Design review of an antibody Fv against a Rhizobiaceae DUF982 domain-containing protein

Target sequence: MAEIRKWARPISFVSPLTGDYRTIESASDAIAVLRGAGWPVQAGKQLREARKICVEVIDGKRPPAEARRAFIAAAVEAHVFVKEK

Starting Fv: VH: QVQLVQSGAEVKKPGASVKVSCKASGYTFTYTDMHWVRQAPGQGLEWMGYIYPRSGYTKYNEKFRGKATMTSDTSASTAYMELSSLRSDDTAVYYCARQNLIRGGLDYWGQGTTVTVSS VL: DIVMTQSPSTLSASVGDRVTITCKASQDLMLDLAWYQQKPGKAPKLLISDATSLKSGVPSRFSGSGSGTEFTLTISSLQPDDFATYFCQQYDTAPFTFGQGTKLEIK

This is the structural model for those sequences.
Amino acid sequence: MAEIRKWARPISFVSPLTGDYRTIESASDAIAVLRGAGWPVQAGKQLREARKICVEVIDGKRPPAEARRAFIAAAVEAHVFVKEK
Amino acid sequence: QVQLVQSGAEVKKPGASVKVSCKASGYTFTYTDMHWVRQAPGQGLEWMGYIYPRSGYTKYNEKFRGKATMTSDTSASTAYMELSSLRSDDTAVYYCARQNLIRGGLDYWGQGTTVTVSS
Amino acid sequence: DIVMTQSPSTLSASVGDRVTITCKASQDLMLDLAWYQQKPGKAPKLLISDATSLKSGVPSRFSGSGSGTEFTLTISSLQPDDFATYFCQQYDTAPFTFGQGTKLEIK
């Protein structure tokens, strides 16, 4: 299992469909959210790009910061309010 | 170890209903999507939908909306799928399978439940 | 619905052969594709997720490649245990459709 590479500033939000409070600090955290039942958009361009970038970060092909930016773009697309720390 | 154990085979007449169970162990059932997949005799695999056990949220393949009803009992770590108004073309093996959210795909499968509908 | 077209439908090969199975999608999946192996009377078994990621415990002779609309499963040196039917599945957009399957017959 590859080491979990955390990004510097966590993101928090409430899952709109399930009500779960989530804090994400890594591409692994992010992709679990983006693939999970609680994500309200299933066919968005930013959602799809974020899933791809998260996979590539987990594989060590991209820096963690790219997954963080991609997740925020997917959240904007889905109208999911996120709190940045 | 992750394990999904399904209820036994069922023989039903047209018009009846059947409820298939899938008991999970070896992981946190409530936070992991459970999918249902069917395979008619001699045919390929067909995705039916999933349930998120913690909230009861479901997503159905529209082909099975009204036919299949997915539920779960988190205290028993068990997912259920009920098929209503059975017809002979509902004859199939029905699988439950766990979603791997990080790497994608269905990483653990139940053994399958054969439902036979005959007149 | 995204249509997954697998080829060939049936493939005969000998032990030791390099085998390839192709899966084509009607829409861009990026990397959201899995490969499964199914033996008669058994549930499918996940081999590869995210197009190229080998599941833990799966022999290294299995590999996946491709992205977007065309994906390939390769067995580098076919073993007797590899006789089975292989399915691809997309998980980009629900419904999460499967290919029709490829039956691998060992000569």
């Amino acid at each position: 299992m590859a080491e979990i590479r955390k990004w510097a500033r966590p993101i928090s939000f409430v899952s709109p469909l399930t009500g779960d409070y989530r804090t994400i600090e890594s591409a692994s955290d992010a992709i679990a959210v983006l693939r999970g039942a609680g994500w309200p958009v299933q066919a968005g361009k930013q959602l799809r790009e974020a899933r791809k970038i998260c996979v590539e970060v987990i594989d060590g092909k991209r820096p963690p910061a790219e997954a963080r930016r991609a997740f925020i773009a997917a959240a904007v697309e889905a109208h999911v309010f996120v709190k940045e720390k | 170890q992750v394990q999904l154990v399904q209820s036994g085979a069922e023989v039903k007449k047209p018009g009846a209903s059947v409820k298939v169970s899938c008991k999970a162990s070896g992981y946190t059932f409530t936070y992991t999507d459970m999918h249902w997949v069917r395979q008619a005799p001699g045919q390929g695999l067909e995705w039916m939908g999933y349930i998120y056990p913690r909230s009861g949220y479901t997503k159905y393949n529209e082909k099975f909306r009204g036919k299949a009803t997915m539920t779960s009992d988190t205290s028993a770590s068990t997912a259920y799928m009920e098929l209503s108004s059975l017809r002979s073309d509902d004859t199939a093996v029905y699988y439950c399978a766990r979603q791997n959210l990080i790497r994608g795909g269905l990483d653990y499968w139940g053994q399958g439940t054969t439902v036979t509908v005959s007149s | 619905d995204i249509v997954m077209t697998q080829s060939p439908s049936t493939l005969s090969a000998s032990v030791g052969d390099r085998v390839t199975i192709t899966c084509k999608a009607s829409q861009d999946l990026m990397l959201d594709l899995a490969w499964y192996q199914q033996k008669p009377g058994k549930a499918p078994k996940l081999l590869i997720s995210d197009a190229t990621s080998l599941k833990s415990g799966v022999p290294s002779r299995f590999s996946g490649s491709g992205s977007g609309t065309e994906f390939t499963l390769t067995i580098s040196s076919l073993q007797p245990d590899d006789f089975a039917t292989y399915f691809c599945q997309q998980y980009d957009t629900a419904p999460f459709t499967f290919g029709q399957g490829t039956k691998l017959e060992i000569k």

The site on the DUF982 protein was largely helical and rich in basic residues. Target Arg35, Arg48 and Arg51 formed salt bridges with light-chain aspartates, while heavy CDR-H3 hydrogen-bonded to Arg35 and paired with target Asp59. Heavy CDR-H2 covered target loop residues Leu17, Thr18 and Ala37 and reached Asp20 on a strand.

Binder residues are labelled heavy or light, and numbering runs sequentially along each chain. All structures and changes in binding described here were computed, not measured.

Round 1 tested light M30Y, and the prediction was a large setback. In CDR-L1, the methionine had rested against target Arg48 and Glu49. The tyrosine variant could not be placed reliably, so a poor fit of the rigid ring is only a possible explanation.

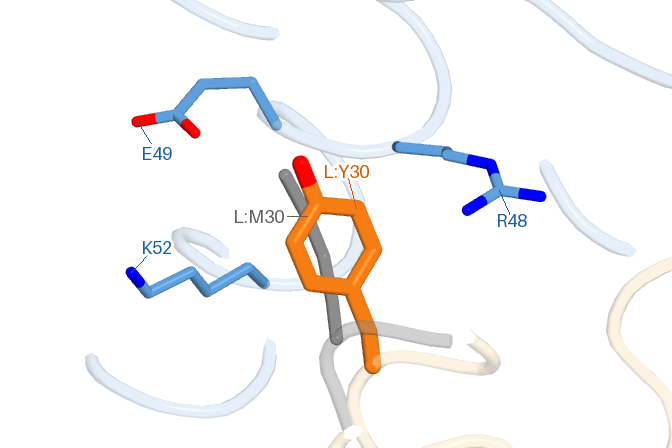
Light M30Y near target Arg48, Glu49 and Lys52, with the old side chain gray, the new one orange and target residues blue. Here and below, any dashes link polar atoms that lie close in one sampled model; only those that persist from model to model count as bonds in the text.

The light D92Q variant of round 2 was expected to bind about as well as the starting design and was not kept. In CDR-L3, glutamine traded the aspartate's salt bridges to target Arg48 and Arg51 for hydrogen bonding and packing with Arg48 and a backbone hydrogen bond with Arg51. These neutral contacts may have compensated, even though light Asp32 also lost its bridge to Arg51.

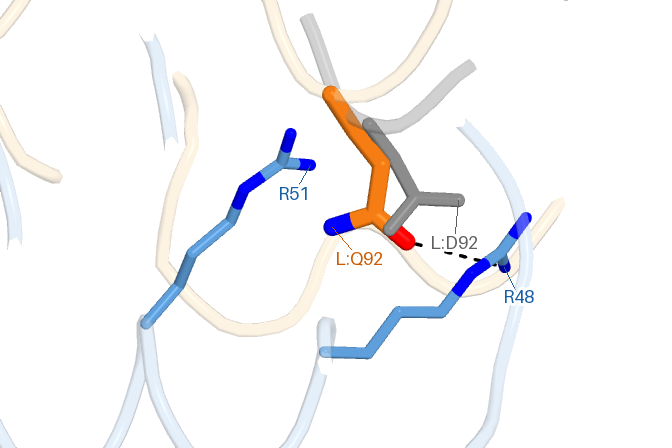
Light D92Q with target Arg48 and Arg51.

With light Y91D in round 3, predicted affinity fell far below that of the starting design. This CDR-L3 tyrosine had only grazed target Arg35, and no dependable structure emerged for the variant. So faint a contact did not explain so large a loss.

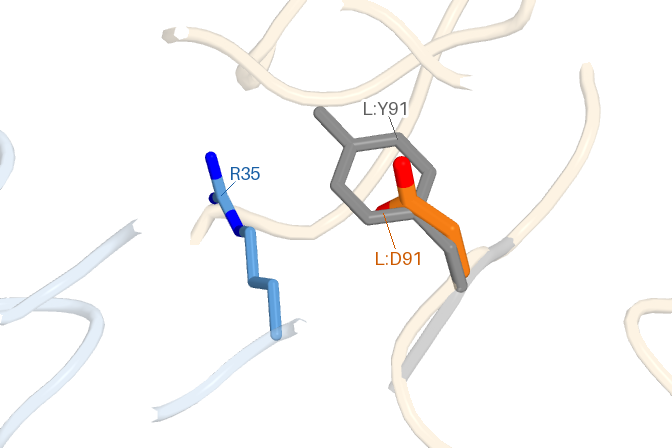
Light Y91D laid onto the earlier design's pose, beside target Arg35.

Round 4, light T93L, was a predicted improvement and became the best design so far. The CDR-L3 threonine had hardly reached target Gln42, whereas leucine packed against it. The longer, nonpolar side chain probably covered more of this target loop.

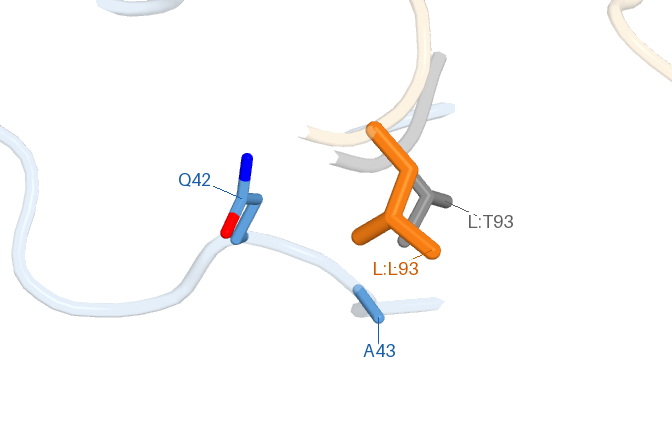
Light T93L with target Gln42 and Ala43.

Heavy Q99R, added in round 5, was expected to leave the Fv far better able to bind, and it was carried forward with light T93L. The CDR-H3 glutamine had merely brushed target Arg35, while arginine hydrogen-bonded to that residue's backbone. Its extra reach may have outweighed the cost of bringing positive charges together. Elsewhere, light Leu31 recovered packing against target Lys52 seen in the starting design, and heavy Tyr52 lost contact with target Thr18.

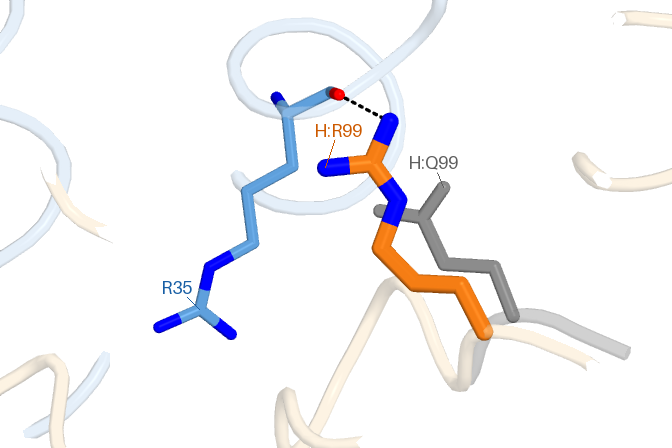
Heavy Q99R with target Arg35.

Round 6 introduced light L31D, and modelled affinity dropped sharply relative to the best design so far. The CDR-L1 leucine had lain against target Lys52 and Val55. The variant's placement was uncertain, but a carboxylate would plausibly be a poor partner for valine, even with a lysine nearby.

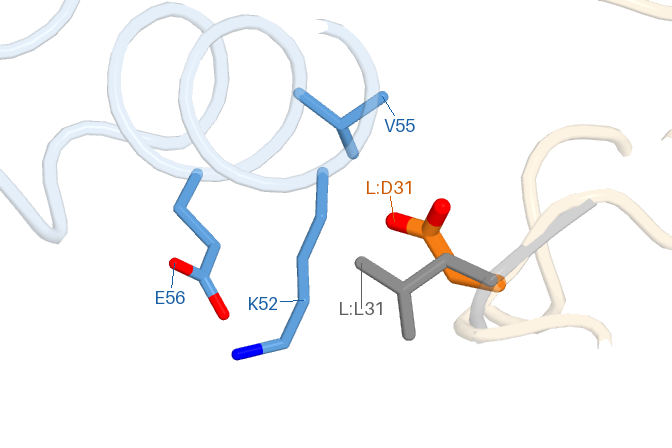
Light L31D laid onto the earlier design's pose, beside target Lys52, Val55 and Glu56.

For heavy Y52I in round 7, the computed result was a major setback. The CDR-H2 tyrosine had spanned target Leu17 and Ala37, but isoleucine held only Ala37, and heavy Tyr57 lost its own packing there. New contact between heavy Ile102 and target Ile31 did not make up the difference. The broad ring seemed both to cover the target loops and to support its neighbour.

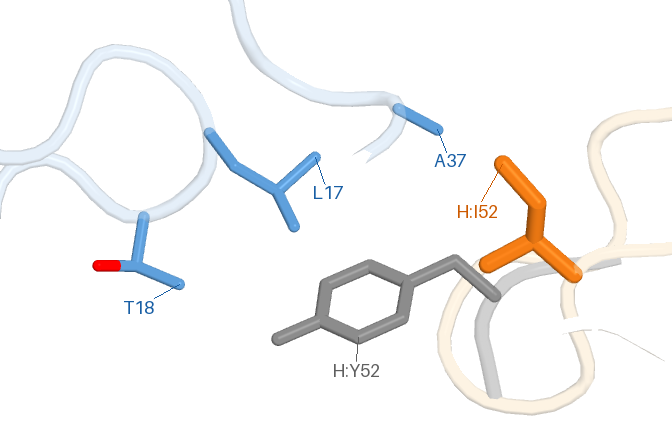
Heavy Y52I with target Leu17, Thr18 and Ala37.

The light Y91M variant of round 8 was predicted to bind about as well as the best design so far, which stayed in place. Methionine gave up the tyrosine's faint touch on target Arg35 and made no lasting target contact, and light Asp92 lost its backbone hydrogen bond to target Arg51. Read alongside Y91D, this suggested that the position needed bulk or a lack of charge more than an aromatic ring.

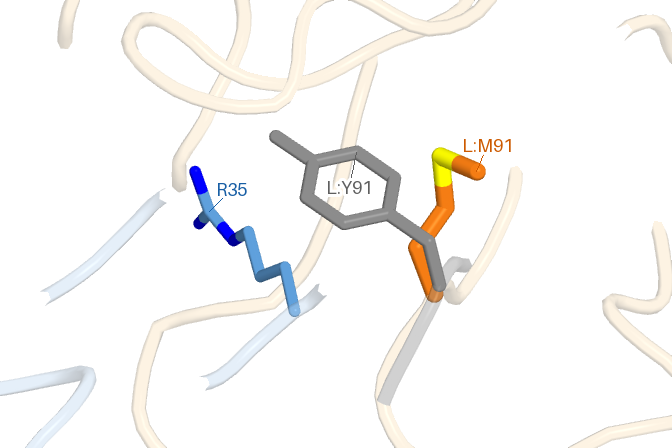
Light Y91M with target Arg35.

With heavy L101E in round 9, computed affinity decreased greatly. The CDR-H3 leucine had packed against target Ala32 and Arg35 and made a backbone hydrogen bond with Arg35. Glutamate kept only a slight touch on Ala32 and formed no salt bridge with the arginine. Added packing of heavy Arg54 on target Asp20 and heavy Ser55 on target Thr18 did not compensate.

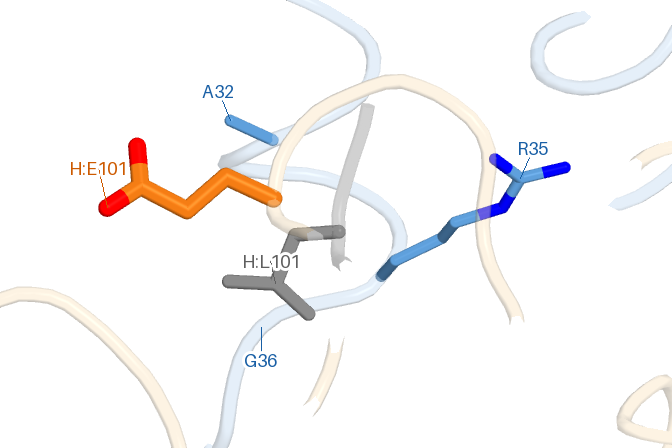
Heavy L101E with target Ala32, Arg35 and Gly36.

Round 10, heavy L101D, amounted to a severe predicted setback. Aspartate packed against target Ala32 but lost the leucine's hold on Arg35. Heavy Ile102 also came away from target Ser28, and light Leu31 from target Lys52. Both acids fared badly here, which implied that nonpolar packing mattered more than an opposite charge near Arg35.

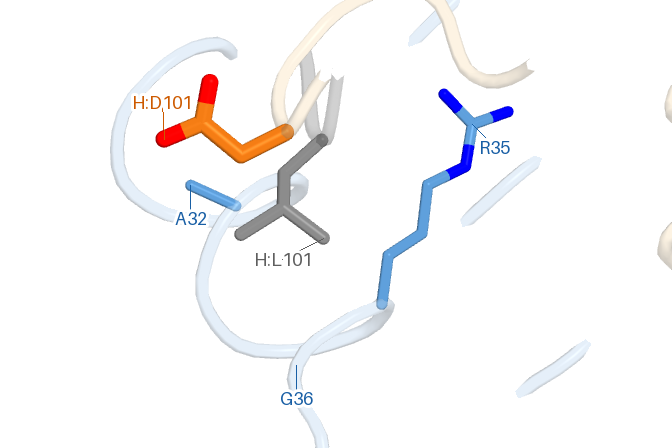
Heavy L101D with target Ala32, Arg35 and Gly36.

In round 11, light D50G was expected to leave the Fv much less able to bind. Glycine removed the CDR-L2 aspartate's salt bridge with target Arg35 and its packing on Val55. Light Leu31 also lost target Lys52 and Val55, although the heavy chain gained some packing. The aspartate probably helped hold the light chain against this helical surface.

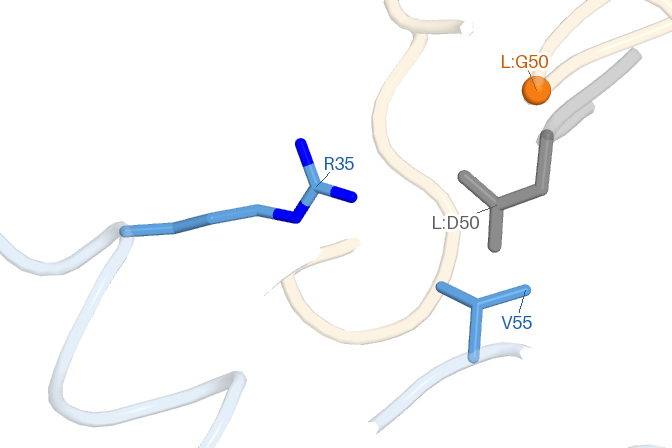
Light D50G with target Arg35 and Val55.

Round 12 applied light M30Y to the best design so far, and predicted affinity fell steeply, as it had in the starting design. Methionine had stretched along target Arg48, Glu49 and Lys52, whereas tyrosine retained only Lys52. Light Leu31 lost target Val55, and light Asp92 its backbone hydrogen bond to target Arg51. A flexible side chain apparently followed this helix better than a ring.

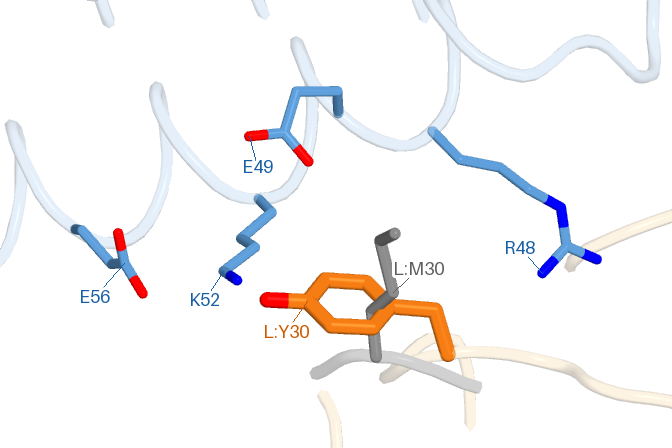
Light M30Y with target Arg48, Glu49, Lys52 and Glu56.

For light L31V in round 13, the prediction was a neutral change, and the replacement was not kept. Valine stayed against target Val55 but no longer reached Lys52, and backbone hydrogen bonds from heavy Leu101 to target Arg35 and light Asp92 to target Arg51 were lost. Given the result for L31D, nonpolar contact with Val55 appeared to be this position's main contribution.

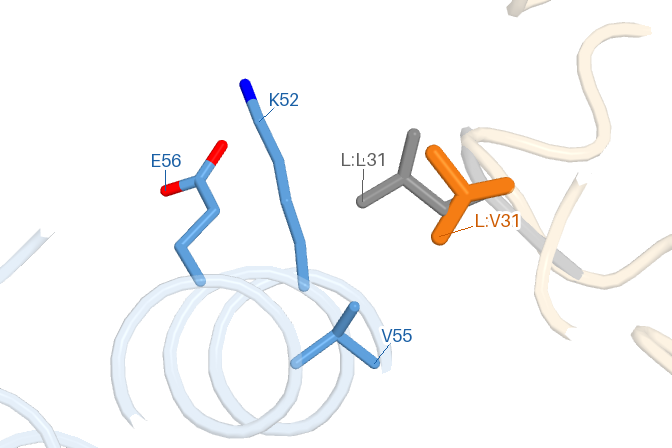
Light L31V with target Lys52, Val55 and Glu56.

The heavy G104L variant of round 14 was predicted to be far less able to bind. This CDR-H3 glycine had sat just within reach of target Arg35, and the variant gave no trustworthy pose. There may have been no room for a leucine, or the loop may have needed glycine's backbone freedom.

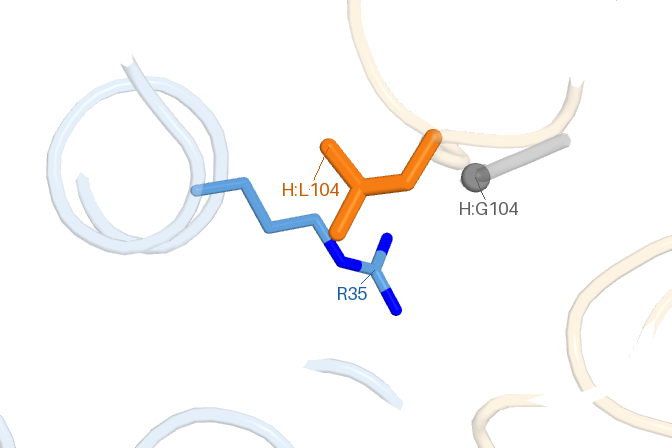
Heavy G104L laid onto the earlier design's pose, beside target Arg35.

With light A94Y in round 15, modelled affinity increased relative to the best design so far, and the replacement was kept. The CDR-L3 alanine had made no consistent target contact, and tyrosine only skimmed target Arg35. That marginal contact left the gain largely unexplained.

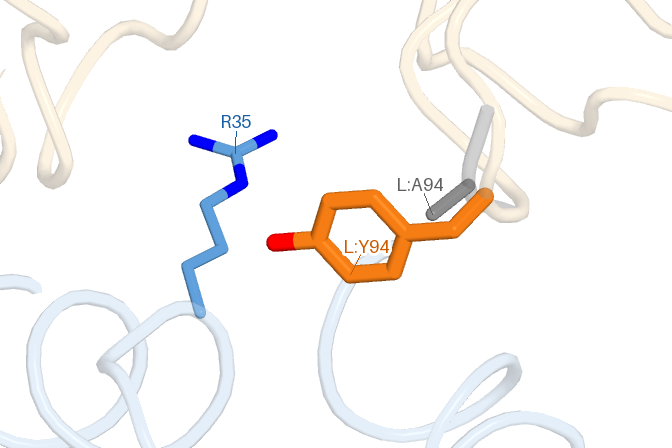
Light A94Y with target Arg35.

The best design overall carried heavy Q99R + light T93L + light A94Y. It was predicted to bind far better than the start, and its interface was modelled with confidence.

Final Fv: VH: QVQLVQSGAEVKKPGASVKVSCKASGYTFTYTDMHWVRQAPGQGLEWMGYIYPRSGYTKYNEKFRGKATMTSDTSASTAYMELSSLRSDDTAVYYCARRNLIRGGLDYWGQGTTVTVSS VL: DIVMTQSPSTLSASVGDRVTITCKASQDLMLDLAWYQQKPGKAPKLLISDATSLKSGVPSRFSGSGSGTEFTLTISSLQPDDFATYFCQQYDLYPFTFGQGTKLEIK

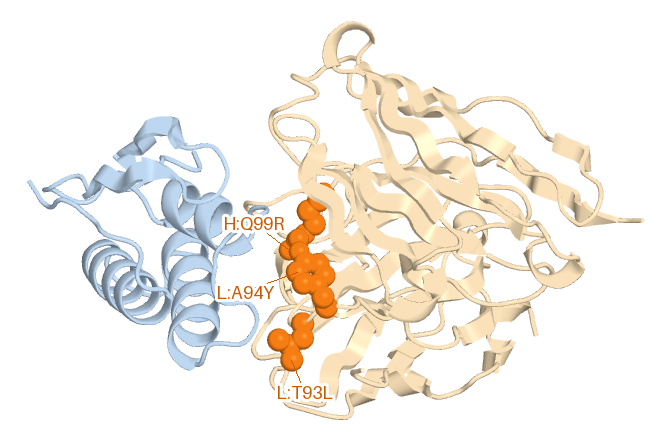
The whole final complex, with the target pale blue, the binder pale orange and the side chains of heavy Q99R + light T93L + light A94Y as orange spheres.

Taken together, the predictions favored a binder that surrounded target Arg35 and met the basic helical surface with well-placed acids. Light Asp50 paired with target Arg35, light Asp32 with Arg35 and Arg51, and light Asp92 with Arg48 and Arg51, although glutamine served about as well at light 92. Heavy Arg54 and Arg103 paired with target Asp20 and Asp59, respectively, but were never varied. Arginine was strongly favored over glutamine at heavy 99, though the reason remained uncertain: the final model showed it near the like charge of target Arg35, without the earlier hydrogen bond.

Around these charges, the predictions favored close packing: leucine at heavy 101 against target Ala32 and Arg35, tyrosine at heavy 52 over target Leu17 and Ala37, flexible methionine at light 30, and leucine or valine at light 31 against target Val55. They also favored tyrosine at light 94 and leucine at light 93, which ended up against target Ala43. They weighed against acids at heavy 101, light 31 and light 91, despite the positive charges nearby, and against removing light Asp50, putting tyrosine at light 30, exchanging the heavy Tyr52 ring for isoleucine, or replacing heavy Gly104 with a bulky leucine.